# A nanobody against a Frankiales maleylpyruvate isomerase domain protein

The target is the mycothiol-dependent maleylpyruvate isomerase metal-binding domain-containing protein from a Frankiales bacterium.

Target sequence: MSEEPVDLLRRESRSLVQRLRLWTPARWAAGAEPYGTRADLVRHLAQALADTAARLEGQPLRDLPRLDDLGVADQLAVVSDDLVRVRPAEHLTRAVTAHLLLHRRDLLGEDVPPGLAAALGLDDVVAAGTTICEESGRTPLGRT

Starting nanobody, numbered sequentially along the chain: EVQLVESGGGLVQAGGSLRLSCVASGIDVLLYEMAWYRQPPGNERDWVATIVLDSTYYADSVKGRFTVSRDNAKNTLYLQMNSLEPEDTATYYCWDRSRRIWGQGTLVTVSS

All structures and binding outcomes here are computer predictions, not measurements.

## Asp54→Gln/Arg97→Ile

The candidate Asp54→Gln/Arg97→Ile was predicted to bind about as well as the starting design, which remained the parent. In CDR2, Gln54 traded a salt bridge with target Arg55 for broader packing against target Asp51, Thr52 and Arg55. In CDR3, Ile97 gave up a salt bridge with target Asp106 and found no lasting partner. Either these ion pairs contributed little or new contacts offset their loss.

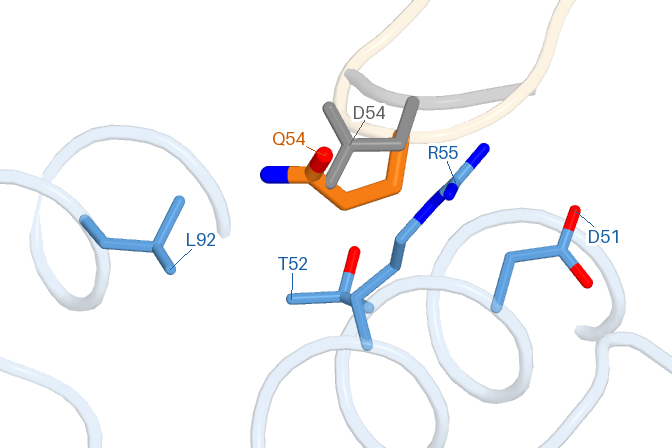
Asp54→Gln, with the old side chain in gray, the new one in orange and target Asp51, Thr52, Arg55 and Leu92 in blue. Here and below, any dashes link polar atoms that lie close in one sampled model; the text follows the consensus of the predictions, so the two can differ.

## Asp54→Phe/Arg100→Lys

Asp54→Phe/Arg100→Lys was favored by the calculation and became the parent. Phe54 could not pair electrostatically with target Arg55, but packed against it and against target Thr52 and Leu92. CDR3 residue 100 only grazed the target before and after. The ring was thus the likelier source of the gain, since an arginine's aliphatic stem and its nonpolar neighbors can form a hydrophobic patch.

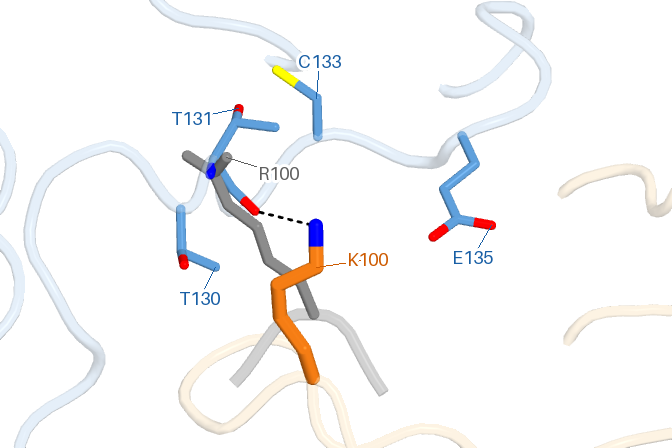
Arg100→Lys beside target Thr130, Thr131, Cys133 and Glu135.

## Ile27→Leu/Arg97→Phe

With Ile27→Leu/Arg97→Phe, predicted binding worsened, and the parent was kept. CDR1 residue 27 had no steady contact in either form. Arg97 had rested against target Ile132 in this parent, whereas Phe97 lay on target Pro34. Binder Leu31 and Tyr32 also lost packing on target Ala98 and Leu102, respectively, which may have outweighed the new contacts.

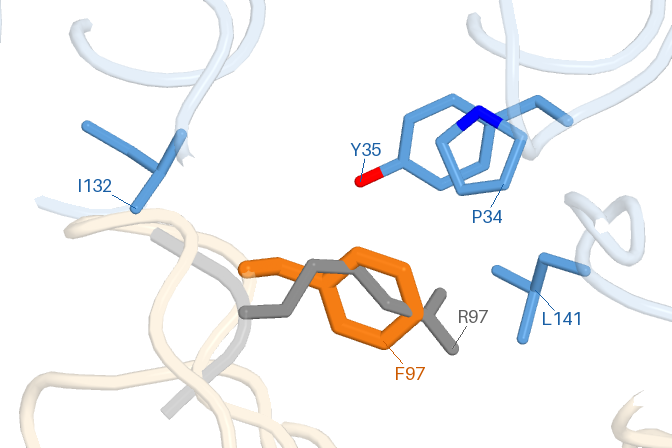
Arg97→Phe with target Pro34, Tyr35, Ile132 and Leu141.

## Leu53→Tyr/Ser55→Glu

The calculation strongly disfavored Leu53→Tyr/Ser55→Glu, and neither CDR2 change was retained. Leu53 had packed against target Ala95, Val96 and His99. Tyr53 kept those partners and added a hydrogen bond to that histidine, while Glu55 exchanged serine's hydrogen bond with target Asp51 for a salt bridge with target Arg55. However, the nanobody shifted, and its Leu30 and Leu31 came away from target Ala95. The larger side chains apparently gained contacts at the expense of CDR1.

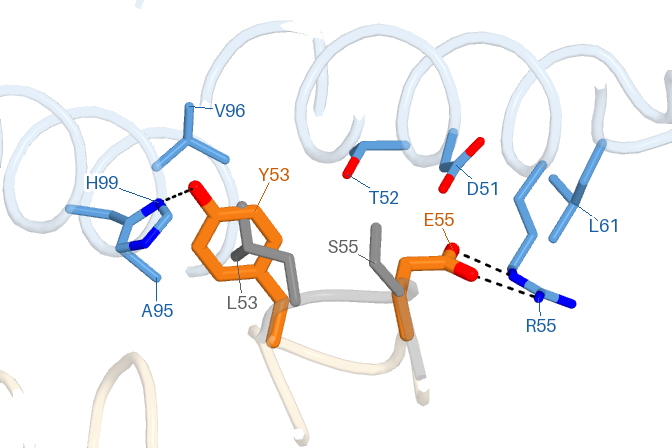
Leu53→Tyr/Ser55→Glu among target Asp51, Thr52, Arg55, Ala95, Val96 and His99.

## Leu31→Ile/Leu53→Ile

Leu31→Ile/Leu53→Ile was predicted to bind worse and was set aside. In CDR1, Ile31 kept target Ala95 and a backbone hydrogen bond to target His99, but lost target Ala98 and Gly121. Ile53 lost target Ala95. Isoleucine is as hydrophobic as leucine but branches closer to the backbone, so shape probably made the difference.

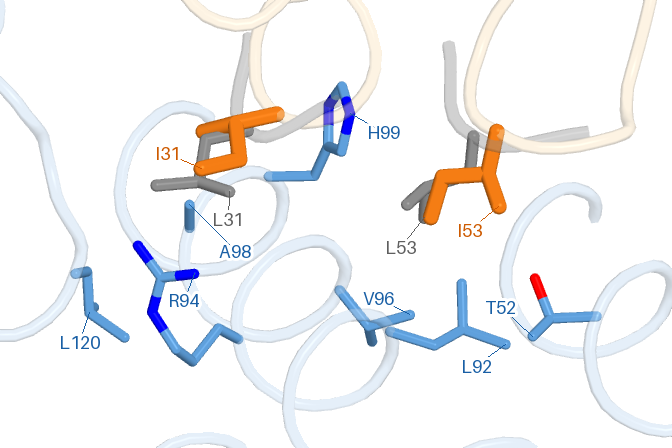
Leu31→Ile/Leu53→Ile near target Val96, Ala98 and His99.

## Phe54→Leu/Thr56→His

Phe54→Leu/Thr56→His left predicted binding essentially unchanged, and the parent stood. Leu54 covered the same patch as phenylalanine, also reached target Leu56, and made backbone hydrogen bonds to target Thr52 and Arg55. Binder residue 56 stayed at the fringe. The patch seemed to accept nonpolar bulk without requiring a ring.

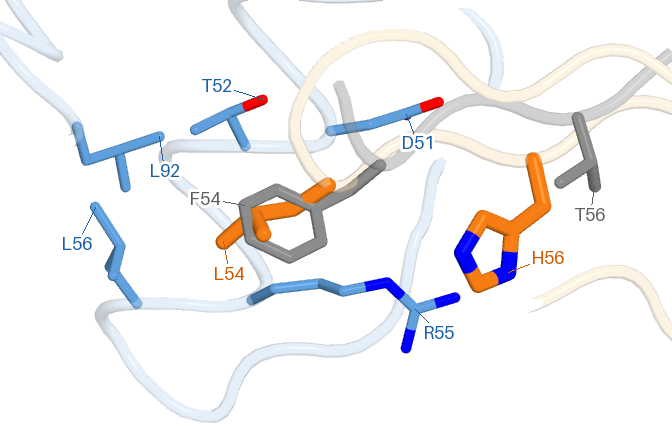
Phe54→Leu/Thr56→His beside target Asp51, Thr52, Arg55, Leu56 and Leu92.

## Ser55→Glu/Arg99→Glu

Ser55→Glu/Arg99→Glu was heavily disfavored by the calculation and was dropped. No reliable binding mode emerged. In the parent, Ser55 hydrogen-bonded to target Asp51, and Arg99 in CDR3 formed a salt bridge with target Asp124. Each change would put a carboxylate near another carboxylate, making repulsion a plausible cause.

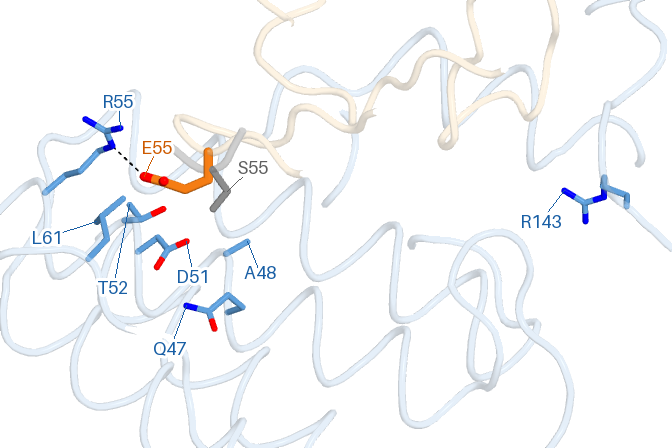
Ser55→Glu with target Gln47, Ala48, Asp51, Thr52 and Arg55.

## Leu30→Gly/Tyr32→Lys

For Leu30→Gly/Tyr32→Lys, the calculation showed no clear preference, so the parent stayed. Gly30 lost leucine's packing on target Ala95 and its backbone hydrogen bond to target His99. Lys32 formed a salt bridge with target Asp124, replacing tyrosine's packing on target Leu102 and Leu122. The nanobody repositioned, and new contacts, including one between framework Tyr37 and target Pro34, may have compensated.

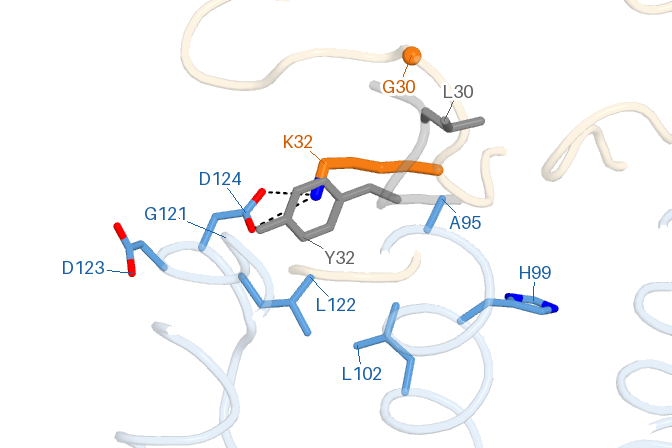
Leu30→Gly/Tyr32→Lys near target Ala95, His99, Leu102, Leu122 and Asp124.

## Ile27→Leu/Leu53→Ser

The candidate Ile27→Leu/Leu53→Ser was predicted to bind worse and was not adopted. Binder residue 27 again made no steady contact. Ser53 only brushed target Ala95, abandoning target Val96 and His99. The nanobody moved, and its Leu31 lost target Ala95 and Ala98. Serine was probably too small and polar to replace leucine's packing.

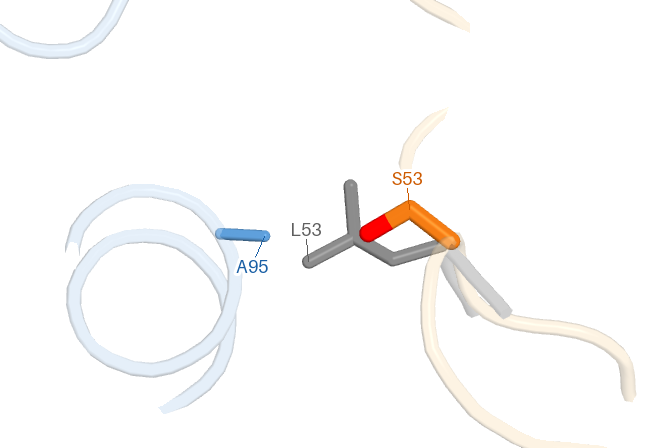
Leu53→Ser beside target Ala95, with the old binder superimposed on the new pose.

## Tyr32→Ser/Lys100→Arg

Tyr32→Ser/Lys100→Arg improved predicted binding, and both changes passed into the next parent. Ser32 surrendered the ring's contacts and only skimmed target His99. The restored Arg100 packed on target Val126 and Thr130 and hydrogen-bonded to the latter's backbone. Binder Ser98 and Arg99 gained hydrogen bonds to the target backbone at Val126 and Gly121, respectively. Because Arg100 had been peripheral alongside Tyr32, the smaller serine may have let CDR3 settle closer, although the two effects were not separated.

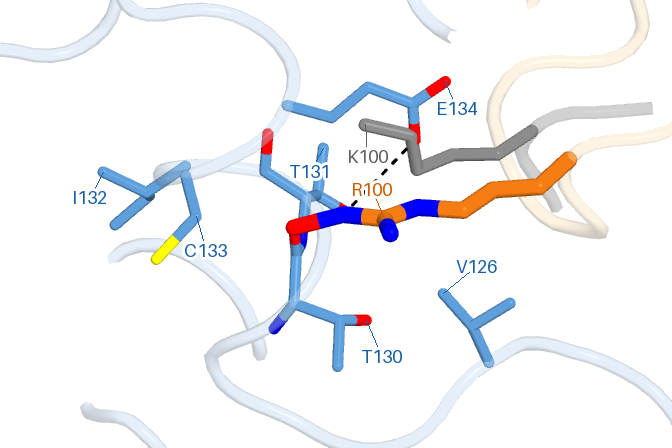
Lys100→Arg alongside target Val126, Thr130, Thr131 and Ile132.

## Leu53→Arg/Tyr57→Leu

Predicted binding fell sharply with Leu53→Arg/Tyr57→Leu, and the candidate was discarded. It could not be placed on the target with confidence. Arg53 would bring a long, charged group to the largely nonpolar site around target Ala95 and Val96, while Leu57 removed the CDR2 ring that had packed on target His44. Either could have contributed.

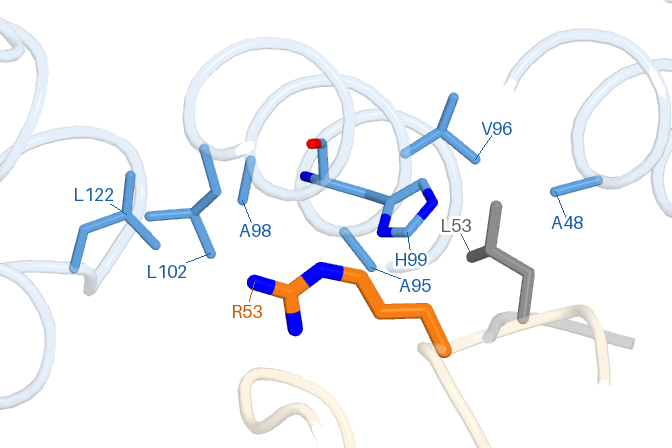
Leu53→Arg amid target Ala48, Ala95, Val96, Ala98 and His99.

## Phe54→Trp/Tyr57→Phe

Phe54→Trp/Tyr57→Phe came out level with the parent in the calculation and did not replace it. Trp54 held target Thr52 and Arg55 but lost target Leu92. Phe57 kept target His44 and added target Gln47. The larger ring at binder position 54 offered no evident advantage, and the hydroxyl of Tyr57 appeared dispensable.

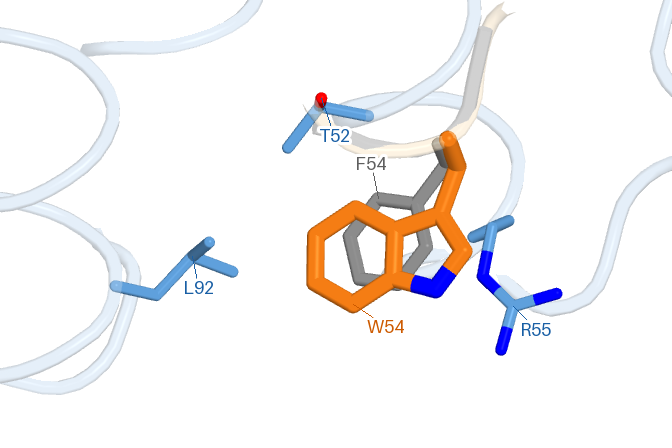
Phe54→Trp against target Thr52, Arg55 and Leu92.

## Leu30→Trp/Leu53→Tyr

The candidate Leu30→Trp/Leu53→Tyr was predicted to bind far worse, leaving the parent in place. Trp30 lay on target Leu92, without leucine's contacts to target Ala95 and His99. Tyr53 hydrogen-bonded to target His99 and the backbone of target Ala95, but the nanobody was displaced and its Asp28, Leu31 and Ser98 each lost a contact. Both candidates carrying Tyr53 had shifted, suggesting that the ring was too bulky for this site.

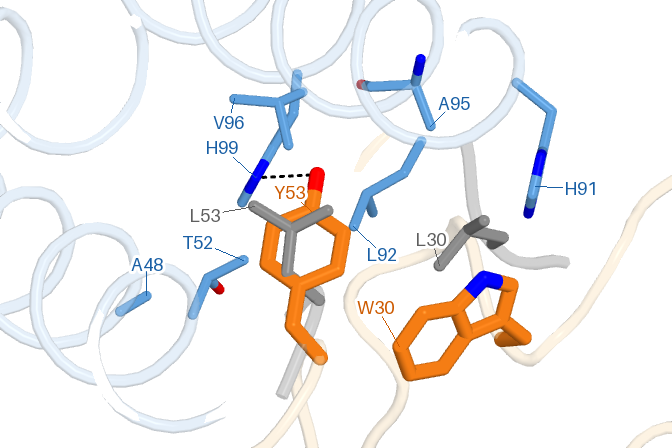
Leu30→Trp/Leu53→Tyr near target His91, Leu92, Ala95, Val96 and His99.

## Asp28→Trp/Arg97→Leu

The calculation disfavored Asp28→Trp/Arg97→Leu, and the parent was retained. Trp28 in CDR1 lost aspartate's hydrogen bond to target His91 and gained nothing steady. Leu97 packed on target Pro34, escaping the like charge of target Arg105 but forfeiting a salt bridge with target Asp106. CDR3 also lost contacts with target Val126. Added hydrophobicity apparently did not repay these losses.

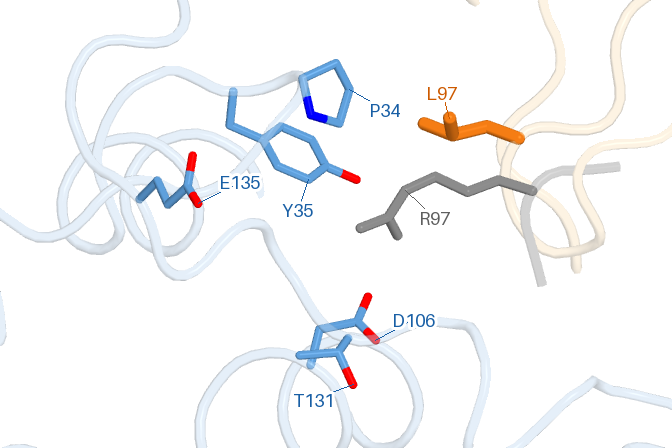
Arg97→Leu with target Pro34, Tyr35, Asp106, Thr131 and Glu135.

## Val52→Thr/Arg97→Gln

Val52→Thr/Arg97→Gln was predicted to bind much worse and went no further. No dependable complex was obtained. Thr52 put a hydroxyl where valine in CDR2 had packed on target His99, and Gln97 removed the charge that paired with target Asp106. An earlier candidate had tolerated losing Arg97, so the polar residue at position 52 may have mattered, though this remained uncertain.

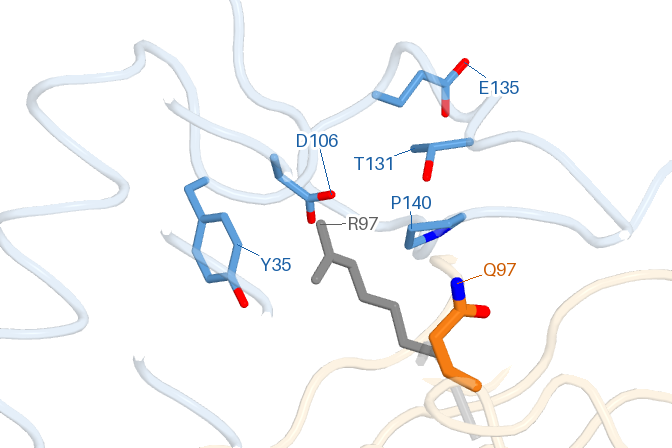
Arg97→Gln near target Tyr35, Asp106, Thr131, Glu135 and Pro140.

## Leu31→Phe/Val52→Leu

Leu31→Phe/Val52→Leu was predicted to bind better and became the parent. Phe31 kept target Ala95 and Ala98 and extended to target His91 and Arg94. Leu52 kept target His99 and added target Ala48 and His103. Small alanine side chains leave room on a helix surface, and both larger residues plausibly filled such space, outweighing a few contacts lost elsewhere. Neither change was tested alone.

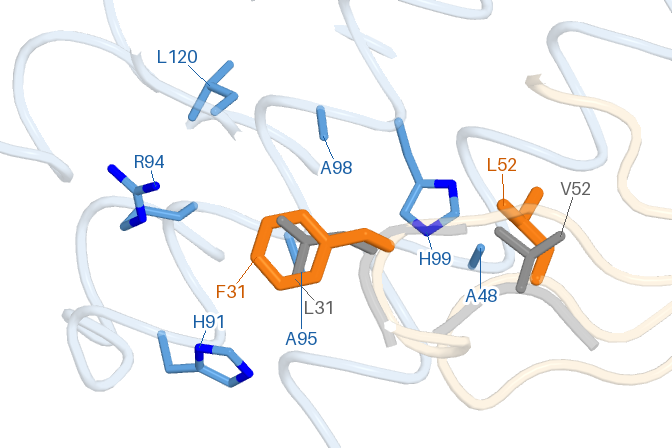
Leu31→Phe/Val52→Leu against target Ala48, His91, Arg94, Ala95, Ala98 and His99.

## Ser32→His/Leu52→Ile

Ser32→His/Leu52→Ile made no appreciable difference to predicted binding and was not carried forward. His32 only grazed target His99 and Leu122. Ile52 kept target Ala48 and His99 but lost target His103, while binder Leu53 regained target Ala95. Either leucine isomer seemed adequate at binder position 52.

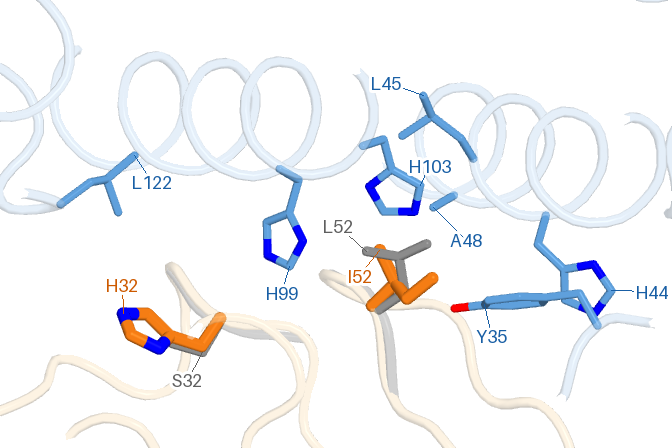
Ser32→His/Leu52→Ile among target Ala48, His99, His103 and Leu122.

## The final design

The best design differed from the start by Leu31→Phe/Tyr32→Ser/Val52→Leu/Asp54→Phe. It was predicted to bind far better, with a confidently modelled interface.

Final sequence: EVQLVESGGGLVQAGGSLRLSCVASGIDVLFSEMAWYRQPPGNERDWVATILLFSTYYADSVKGRFTVSRDNAKNTLYLQMNSLEPEDTATYYCWDRSRRIWGQGTLVTVSS

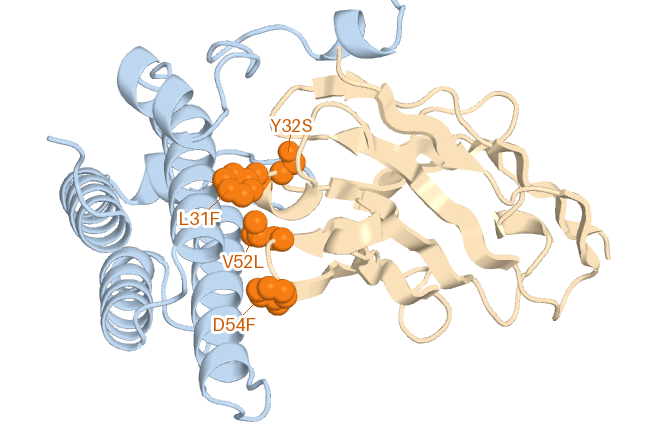
The final complex, with the target in pale blue, the binder in pale orange and the side chains that differ from the start as orange spheres.

## What this target wants from a binder

The predictions favored well-fitted nonpolar packing on the target helices around Ala48, Ala95 and His99, although paired changes left individual contributions uncertain. On the binder, this meant phenylalanine at 31, leucine or isoleucine at 52, and leucine at 53, where every replacement came with worse predicted binding. Phenylalanine, leucine or tryptophan at 54 covered target Thr52 and Arg55, and an aromatic ring at 57 suited target His44.

Around this core, the favored nanobody kept Asp28 for target His91, Ser55 for target Asp51, and CDR3 arginines at 97, 99 and 100 for target Asp106 and Asp124. Binder position 32 did not need a tyrosine ring.

The predictions argued against bulky, polar or charged residues at binder position 53 and glutamate at 55, and more tentatively against threonine at 52 and glutamate at 99. New hydrogen bonds and salt bridges did not rescue candidates that pulled CDR1 away from its target helix.